# Side-chain replacements in a nanobody designed against a DUF3563 protein

The target is a DUF3563 domain-containing protein from Rhizobiaceae: MSVLRQYERLSAIRDVLQGKLELYEARDCFGIDDFEDGTTNELRDRIAELSDEITNLKQRRERYENW

The starting nanobody, numbered sequentially rather than by an antibody scheme: QVQLQESGGGLVMTGGSLRLSCAVSGRTLDNYDVAWFRQAPGKEREFVSGMNGLDGSTYSADSVKDRFTISRDKTKNTVYLQMNSLKPEDTAVYYCAADVALKFRDLRLERRYHYWGQGTQVTVSS

The two are predicted to dock like this:
Amino acid sequence: MSVLRQYERLSAIRDVLQGKLELYEARDCFGIDDFEDGTTNELRDRIAELSDEITNLKQRRERYENW
Amino acid sequence: QVQLQESGGGLVMTGGSLRLSCAVSGRTLDNYDVAWFRQAPGKEREFVSGMNGLDGSTYSADSVKDRFTISRDKTKNTVYLQMNSLKPEDTAVYYCAADVALKFRDLRLERRYHYWGQGTQVTVSS
């Protein structure tokens, strides 16, 4: 699997999680879901982990292209 | 967990300068949206300046955009607010705020930030 394809897959997953986090934060103002912050904190952690991995893939691609 | 701690506040004369710092612990600052907000006594908390974590672009409120500059130092994991040409109306408690960077975040909206510092007092005297 190419680095570009992996980058695109992880970016798409992060986009989904970012959208989910925005939805949870919006639903909070309606009182529909009063989950503790633990659920949204898990989303934040997953997004942060994906962002680190995406950055790693960018750095690997840059090295490849410069060689 | 991300923890934020502001410092650098104090008393300064009109026309003076201060540099606020927001030390970030728990995670690296990379890929986080960050912003400064302020609240004067009896007023609503208002946006001052913010930075998008994905591309580093910045936005500042019109009332401060020619005088205040947000920046960061990744090696120190710290966000800064350089405040120049201070006025008495800049007197407030200044708060640092952060959240994982989002593709479409309005940096101005305080409800969009999960992590907050305790604030640092800035007082501008005549």
């Amino acid at each position: 699997m190419s680095v570009l394809r992996q980058y695109e897959r992880l970016s798409a997953i992060r986009d989904v999680l970012q959208g989910k986090l925005e939805l949870y934060e919006a639903r909070d103002c309606f009182g529909i879901d009063d989950f503790e912050d633990g659920t949204t904190n898990e989303l934040r952690d997953r997004i942060a982990e994906l962002s680190d991995e995406i950055t790693n893939l960018k750095q690997r691609r840059e090295r490849y292209e410069n060689w | 967990q991300v923890q934020l701690q502001e410092s650098g506040g104090g008393l300064v004369m009109t026309g003076g300068s201060l540099r606020l710092s927001c030390a970030v612990s728990g995670r690296t600052l990379d890929n986080y949206d960050v912003a400064w907000f302020r609240q004067a006594p009896g007023k609503e908390r208002e946006f001052v300046s913010g930075m998008n974590g994905l591309d580093g672009s910045t936005y500042s409120a019109d009332s401060v955009k020619d005088r205040f500059t947000i920046s960061r130092d990744k090696t120190k994991n710290t966000v800064y607010l350089q405040m120049n040409s201070l006025k008495p109306e800049d007197t407030a408690v200044y708060y640092c705020a952060a959240d994982v960077a989002l593709k479409f975040r309005d940096l101005r909206l305080e409800r969009r930030y999960h992590y907050w510092g305790q604030g640092t007092q800035v007082t501008v005297s005549s």

All structures and outcomes here are computed predictions, and none comes from an assay.

## 1. K103R + R112H

Both replacements lie in the binder's CDR3 loop, where K103 forms a salt bridge with target D15 and R112 only grazes target E22 and E25. Due to this pair, the predicted interaction is reinforced, and the mutant becomes the parent sequence, the design that later replacements build on.

R103 keeps the salt bridge and adds a backbone hydrogen bond to target Q18, though it sits near the like charge of target R14. H112 makes no steady contact. Elsewhere, binder Y115 gains a hydrogen bond to target N41, and binder D30 approaches the similarly charged target D52. The new hydrogen bonds may help, but neither replacement can be credited alone.

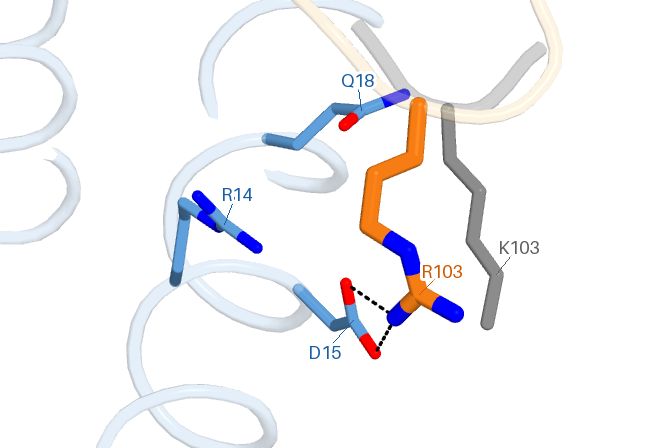
K103R beside target R14, D15 and Q18, with the old side chain gray, the new one orange and target residues blue. Each close-up shows one of several predicted models, with close polar atoms joined by dashes; only those that persist from model to model count as bonds in the text.

## 2. L102F

L102, in CDR3, rests against target Q18, L21 and I47. Relative to the parent sequence, L102F makes the nanobody a poorer predicted binder, and is dropped.

The mutant cannot be placed on the target with confidence. Phenylalanine is hydrophobic too, but its broad, rigid ring may fit this patch less well than branched leucine.

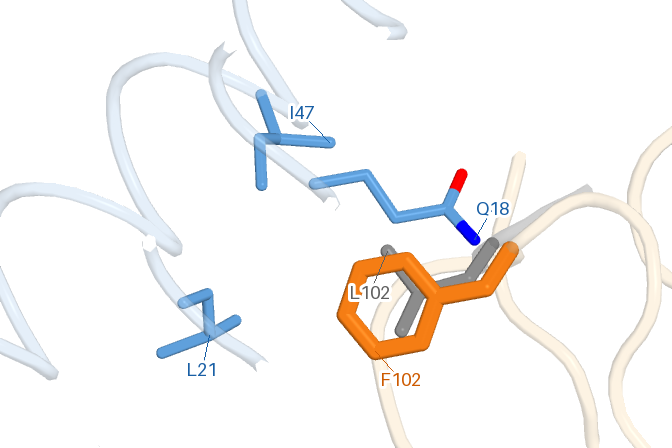
L102F with target Q18, L21 and I47.

## 3. Y32V + V100A

Y32, in CDR1, brushes target R44 and A48, while V100, in CDR3, packs against target R44, I47 and A48. For predicted binding, the combination is very harmful and is not kept.

No reliable binding arrangement emerges. Both side chains shrink, plausibly leaving a gap over the target helix. V100 has more contact to lose, but its role is not isolated.

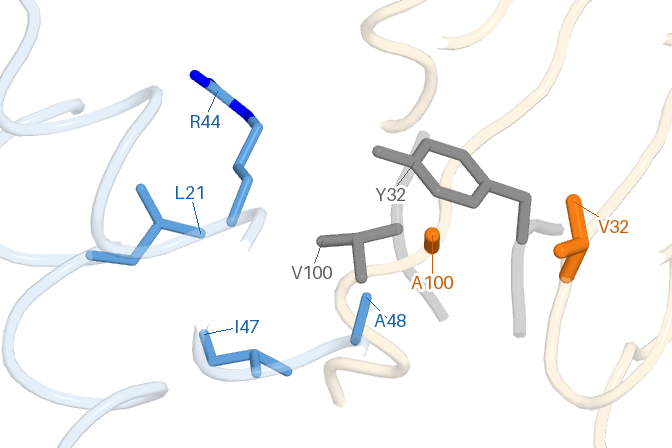
V100A and Y32V with target L21, R44, I47 and A48.

## 4. L54Y + R105Y

L54, in CDR2, lightly touches target R14 and S51, and R105, in CDR3, forms a salt bridge with target E22. The predicted change in binding is a large decrease, so the parent sequence stays.

The mutant's placement is uncertain. Tyrosine cannot supply the charge that pairs with E22, although extra bulk at position 54 could also matter.

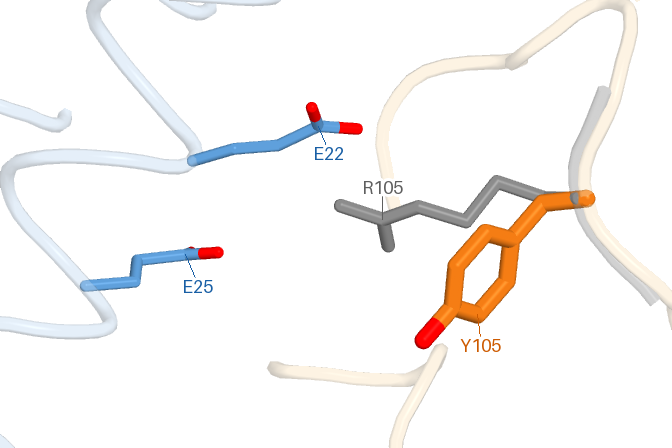
R105Y, laid onto the parent's pose, with target E22 and E25.

## 5. L102T

Threonine replaces the CDR3 leucine that contacts target Q18, L21 and I47. Due to L102T, the modelled interaction is undermined, and leucine stays.

T102 reaches only Q18, and binder Y115 loses its hydrogen bond to target N41. A short, polar side chain probably cannot cover hydrophobic L21 and I47.

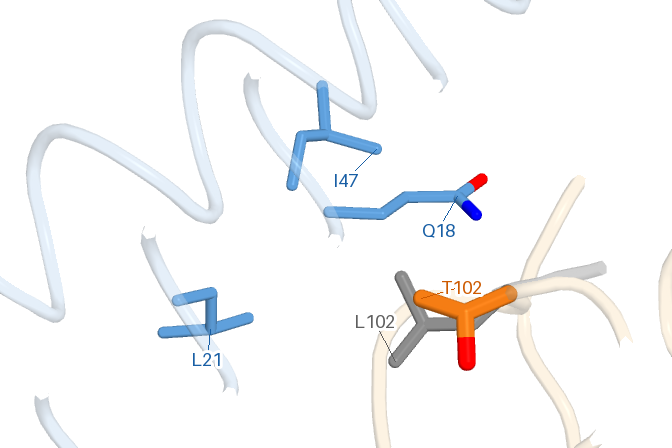
L102T with target Q18, L21 and I47.

## 6. D99E

D99, in CDR3, forms a salt bridge with target R44 but lies close to the negative charge of target E25. Relative to the parent sequence, D99E makes a better predicted binder and is carried forward.

E99 keeps the salt bridge, packs against R44 and no longer crowds E25. One extra methylene group seems to let the carboxylate reach its partner with less repulsion.

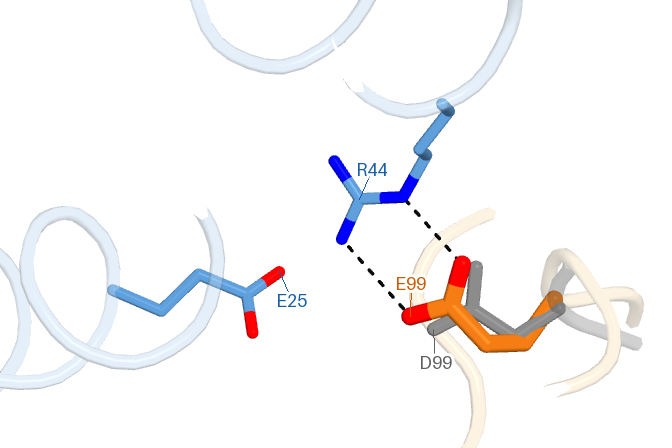
D99E with target E25 and R44.

## 7. R27Y + L102K

R27, in CDR1, lies against target D45 in a salt bridge, and L102 covers target Q18, L21 and I47. For computed binding, replacing both is very harmful, and the mutant is set aside.

It has no dependable position on the target. One replacement removes a charge pair and the other puts a charge on a largely hydrophobic patch, so either could be responsible.

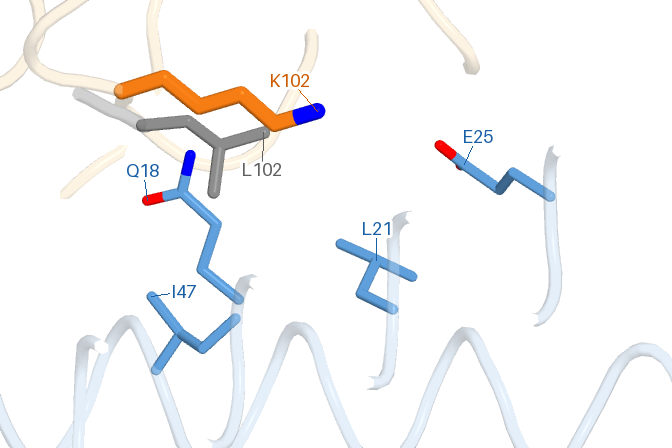
L102K, laid onto the parent's pose, with target Q18, L21, E25 and I47.

## 8. R27Y + L102A

Tyrosine again replaces the arginine paired with target D45, while alanine replaces the leucine on target Q18, L21 and I47. The result is a large decrease in predicted binding, leaving the parent sequence in place.

The docking is again uncertain. Alanine avoids burying a charge but is probably too small to cover the patch. Because R27Y appears in both mutants, its own cost remains unknown.

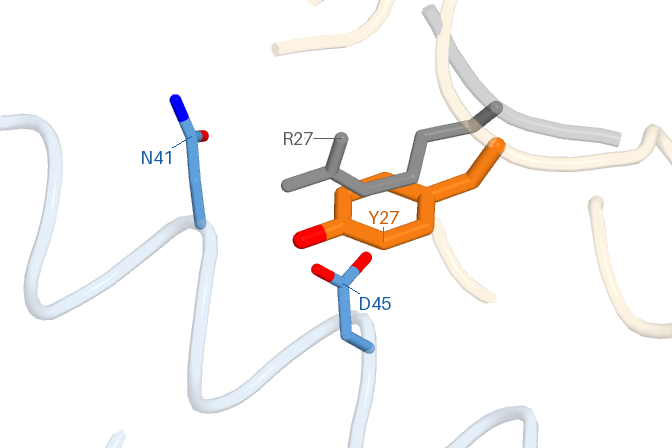
R27Y, laid onto the parent's pose, with target N41 and D45.

## 9. R103Y

R103 makes a salt bridge with target D15 and a backbone hydrogen bond to target Q18. With R103Y, the predicted interaction is essentially undisturbed, and the parent sequence keeps its arginine.

Y103 retains the backbone bond and packs against target R14, to which binder A101 gains a backbone hydrogen bond. These contacts may offset the lost salt bridge, suggesting that position 103 need not be charged.

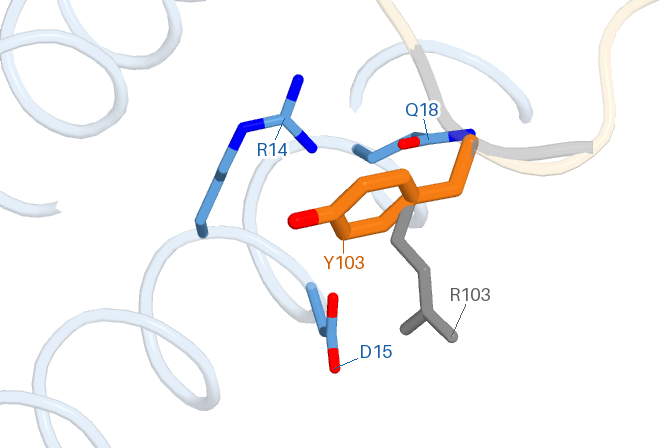
R103Y with target R14, D15 and Q18.

## 10. R105Y + Y115R

In CDR3, R105 pairs with target E22, while Y115 hydrogen-bonds to target N41 and packs against N41 and R44. Relative to the parent sequence, this mutant is a much poorer predicted binder and is discarded.

Y105 rests on target E25 and hydrogen-bonds to it. R115 keeps the N41 bond and forms a salt bridge with target D45, while binder R27 moves from D45 to target D52. Binder L102 loses target L21. The new polar contacts apparently do not repay the lost packing and E22 salt bridge, though the two replacements cannot be separated.

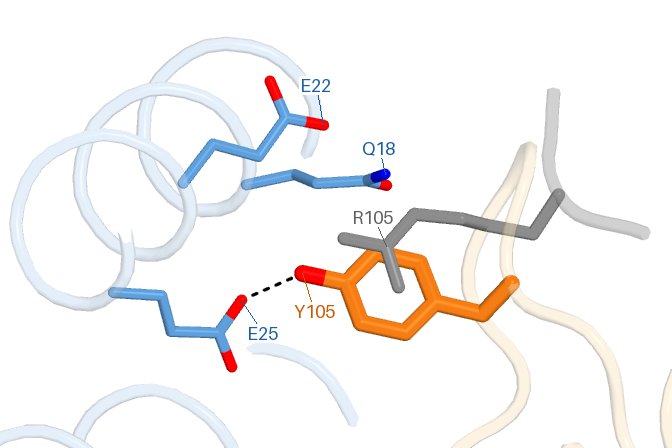
R105Y with target Q18, E22 and E25.

## 11. L102T

L102T returns, now alongside binder E99, replacing the leucine on target Q18, L21 and I47. For predicted binding it is very harmful, and it is not adopted.

T102 hydrogen-bonds to Q18 and touches Q18 and I47, but misses L21. Both threonine mutants lose L21, which suggests that this hydrophobic contact is worth more than an added hydrogen bond.

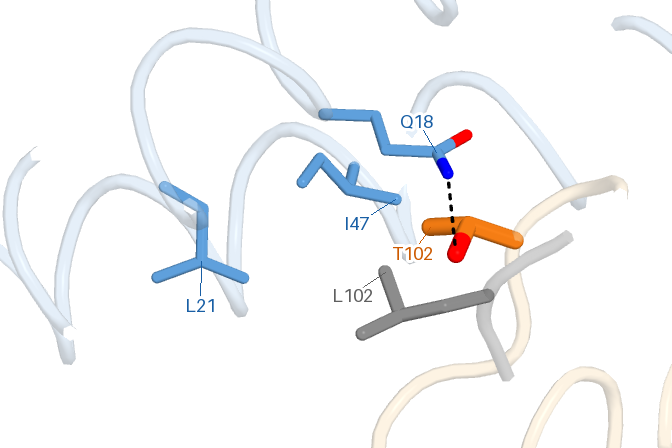
L102T in the E99 background, with target Q18, L21 and I47.

## 12. L102F

Phenylalanine also returns in the E99 background, replacing the same leucine against target Q18, L21 and I47. Predicted binding shows a large decrease, so L102 remains.

F102 contacts Q18 and L21 but not I47. Touching L21 is evidently not enough, and the site seems to favor leucine's shape as well as its hydrophobicity.

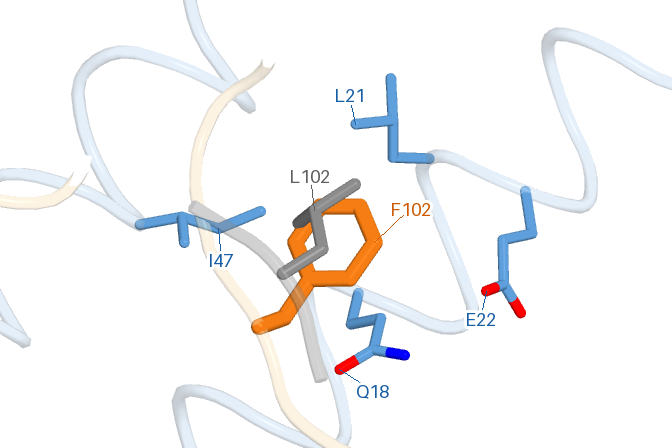
L102F with target Q18, L21, E22 and I47.

## 13. E99M + R103T

E99 packs against target R44 in a salt bridge, and R103 pairs with target D15 and bonds through the backbone to target Q18. Due to these replacements, the predicted interaction is severely undermined, and neither is kept.

No trustworthy complex results. Two charged side chains disappear together. Since position 103 tolerates tyrosine, E99M is a reasonable suspect, but small, branched threonine may carry its own cost.

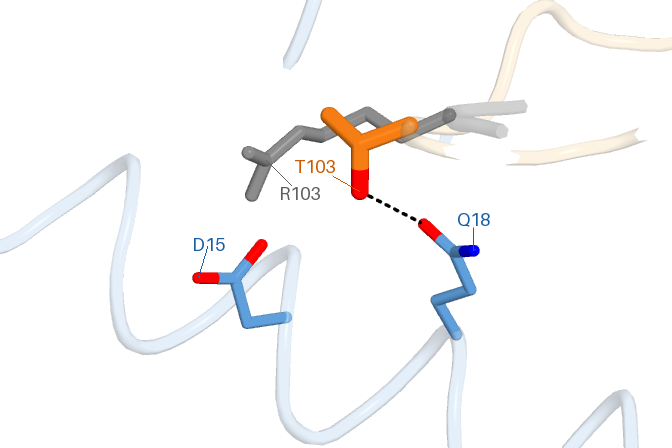
R103T with target D15 and Q18.

## 14. R103P + R105Y

R103 contacts target D15 and Q18, and R105 forms a salt bridge with target E22. Relative to the parent sequence, the mutant is expected to bind much more poorly and is dropped.

Its position on the target is unresolved. Two positive charges facing acidic residues are gone. Proline also lacks a backbone NH and restricts the chain, so it may distort CDR3.

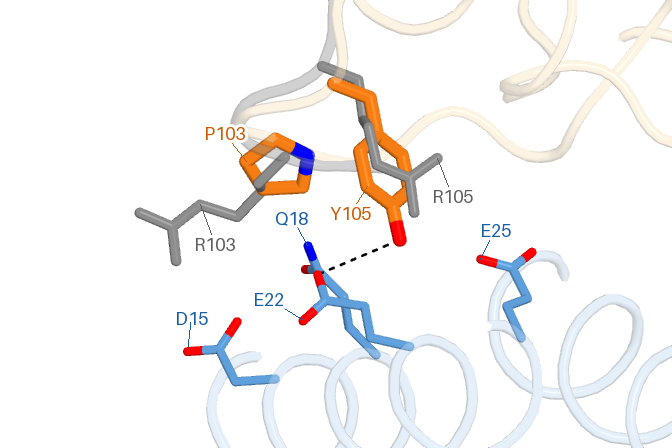
R105Y and R103P with target D15, Q18, E22 and E25.

## 15. R27K + L109I

R27 lies against target D45 in a salt bridge, while L109, in CDR3, has no steady target contact. For predicted binding, this pair is beneficial, and the mutant becomes the parent sequence.

The nanobody shifts, and K27 pairs with target D52. Binder N31 trades a hydrogen bond to the backbone of target A48 for bonds to target T55 and the S51 backbone. A backbone bond to target Q18 passes from binder R103 to A101, and binder L102 leaves target I47.

The new CDR1 contacts may explain the gain. I109 makes no steady contact, but an indirect effect on loop shape cannot be excluded.

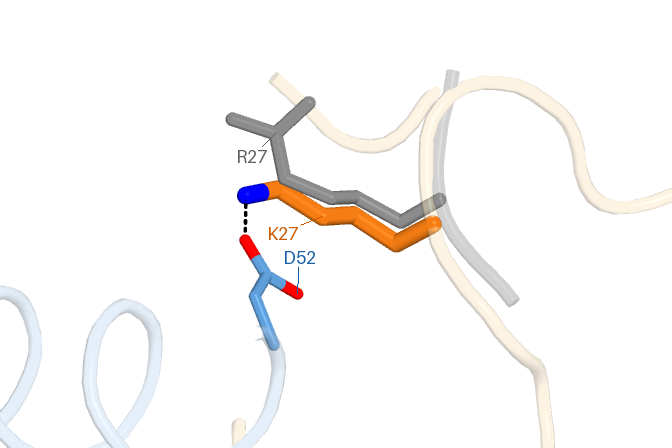
R27K with target D52, the old binder laid onto the new pose.

## 16. H114P

H114, near the end of CDR3, packs against target R44. The computed effect of H114P is a large decrease in binding, so histidine stays.

P114 still touches R44, but the nanobody shifts. Binder K27 swaps target D52 for D45, and binder N31 exchanges its bonds to target S51 and T55 for one to D52. Binder Q1 gains a hydrogen bond to target N41. Proline's constrained backbone may reposition the loop, with effects that reach CDR1.

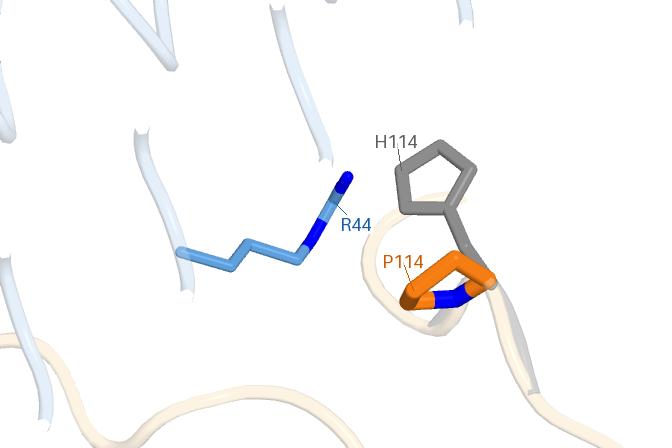
H114P with target R44, the old binder laid onto the new pose.

## 17. K27G + R105Y

K27 forms a salt bridge with target D52, and R105 now forms one with target E25. Due to the two replacements, the modelled interaction is greatly undermined, and the parent sequence stands.

The mutant finds no convincing placement, plausibly because it loses charge pairs in two loops. Every mutant containing R105Y fares much worse in the predictions, but each carries a second replacement.

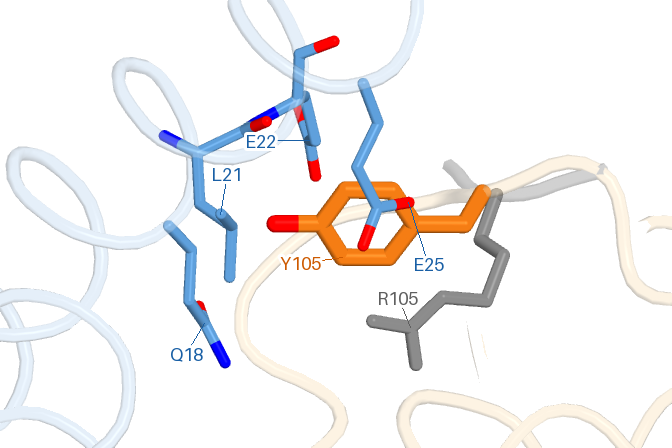
R105Y, laid onto the parent's pose, with target Q18, L21, E22 and E25.

## 18. R111N

R111, in CDR3, holds target loop residue D28 through packing, a salt bridge and a hydrogen bond to its backbone. Relative to the parent sequence, R111N makes a poorer predicted binder and is not retained.

N111 has no steady target contact, probably because it is short and neutral. The nanobody shifts, taking binder K27 back to target D45 and binder N31 from target S51 and T55 to A48. R111 may therefore help hold the whole orientation.

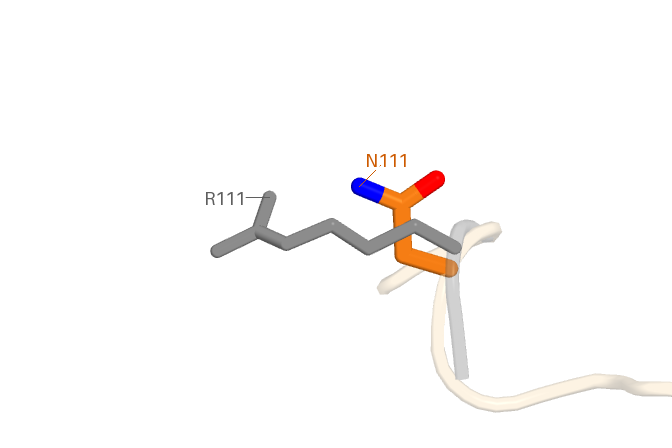
R111N, the old binder laid onto the new pose, with no target residue close enough to draw.

## What this target wants from a binder

The best design is mutant 15, which carries R27K + D99E + K103R + L109I + R112H. It has a confidently modelled interface and is predicted to bind far better than the starting nanobody.

Its sequence is: QVQLQESGGGLVMTGGSLRLSCAVSGKTLDNYDVAWFRQAPGKEREFVSGMNGLDGSTYSADSVKDRFTISRDKTKNTVYLQMNSLKPEDTAVYYCAAEVALRFRDLRIERHYHYWGQGTQVTVSS

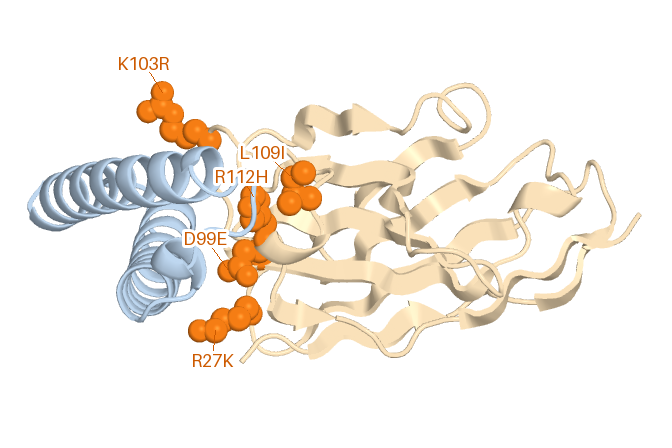
The final complex, with the target pale blue, the binder pale orange and side chains that differ from the start as orange spheres.

The predictions favor a compact hydrophobic center in CDR3. Binder V100 covers target R44, I47 and A48, and binder L102 covers target Q18, L21 and E22. Leucine beats both phenylalanine and threonine at 102. Beside these, glutamate is preferred to aspartate at 99 and histidine to proline at 114, with both E99 and H114 packing against target R44.

Around that center, the predictions favor positive side chains facing the target's acidic residues: binder K27 with target D52, R105 with target E25, and R111 with target D28. Only R111 is tested alone. Binder N31 adds hydrogen bonds to target S51 and T55, and binder H112 ends up against target E25 and F35. Position 103 appears more permissive, accepting arginine or tyrosine, and in the final model it bonds to target E22 through the backbone.

The predictions argue against shrinking the hydrophobic center, putting an aromatic or polar residue at 102, introducing proline into the contacting parts of CDR3, and removing the positive charges at 27, 105 and 111.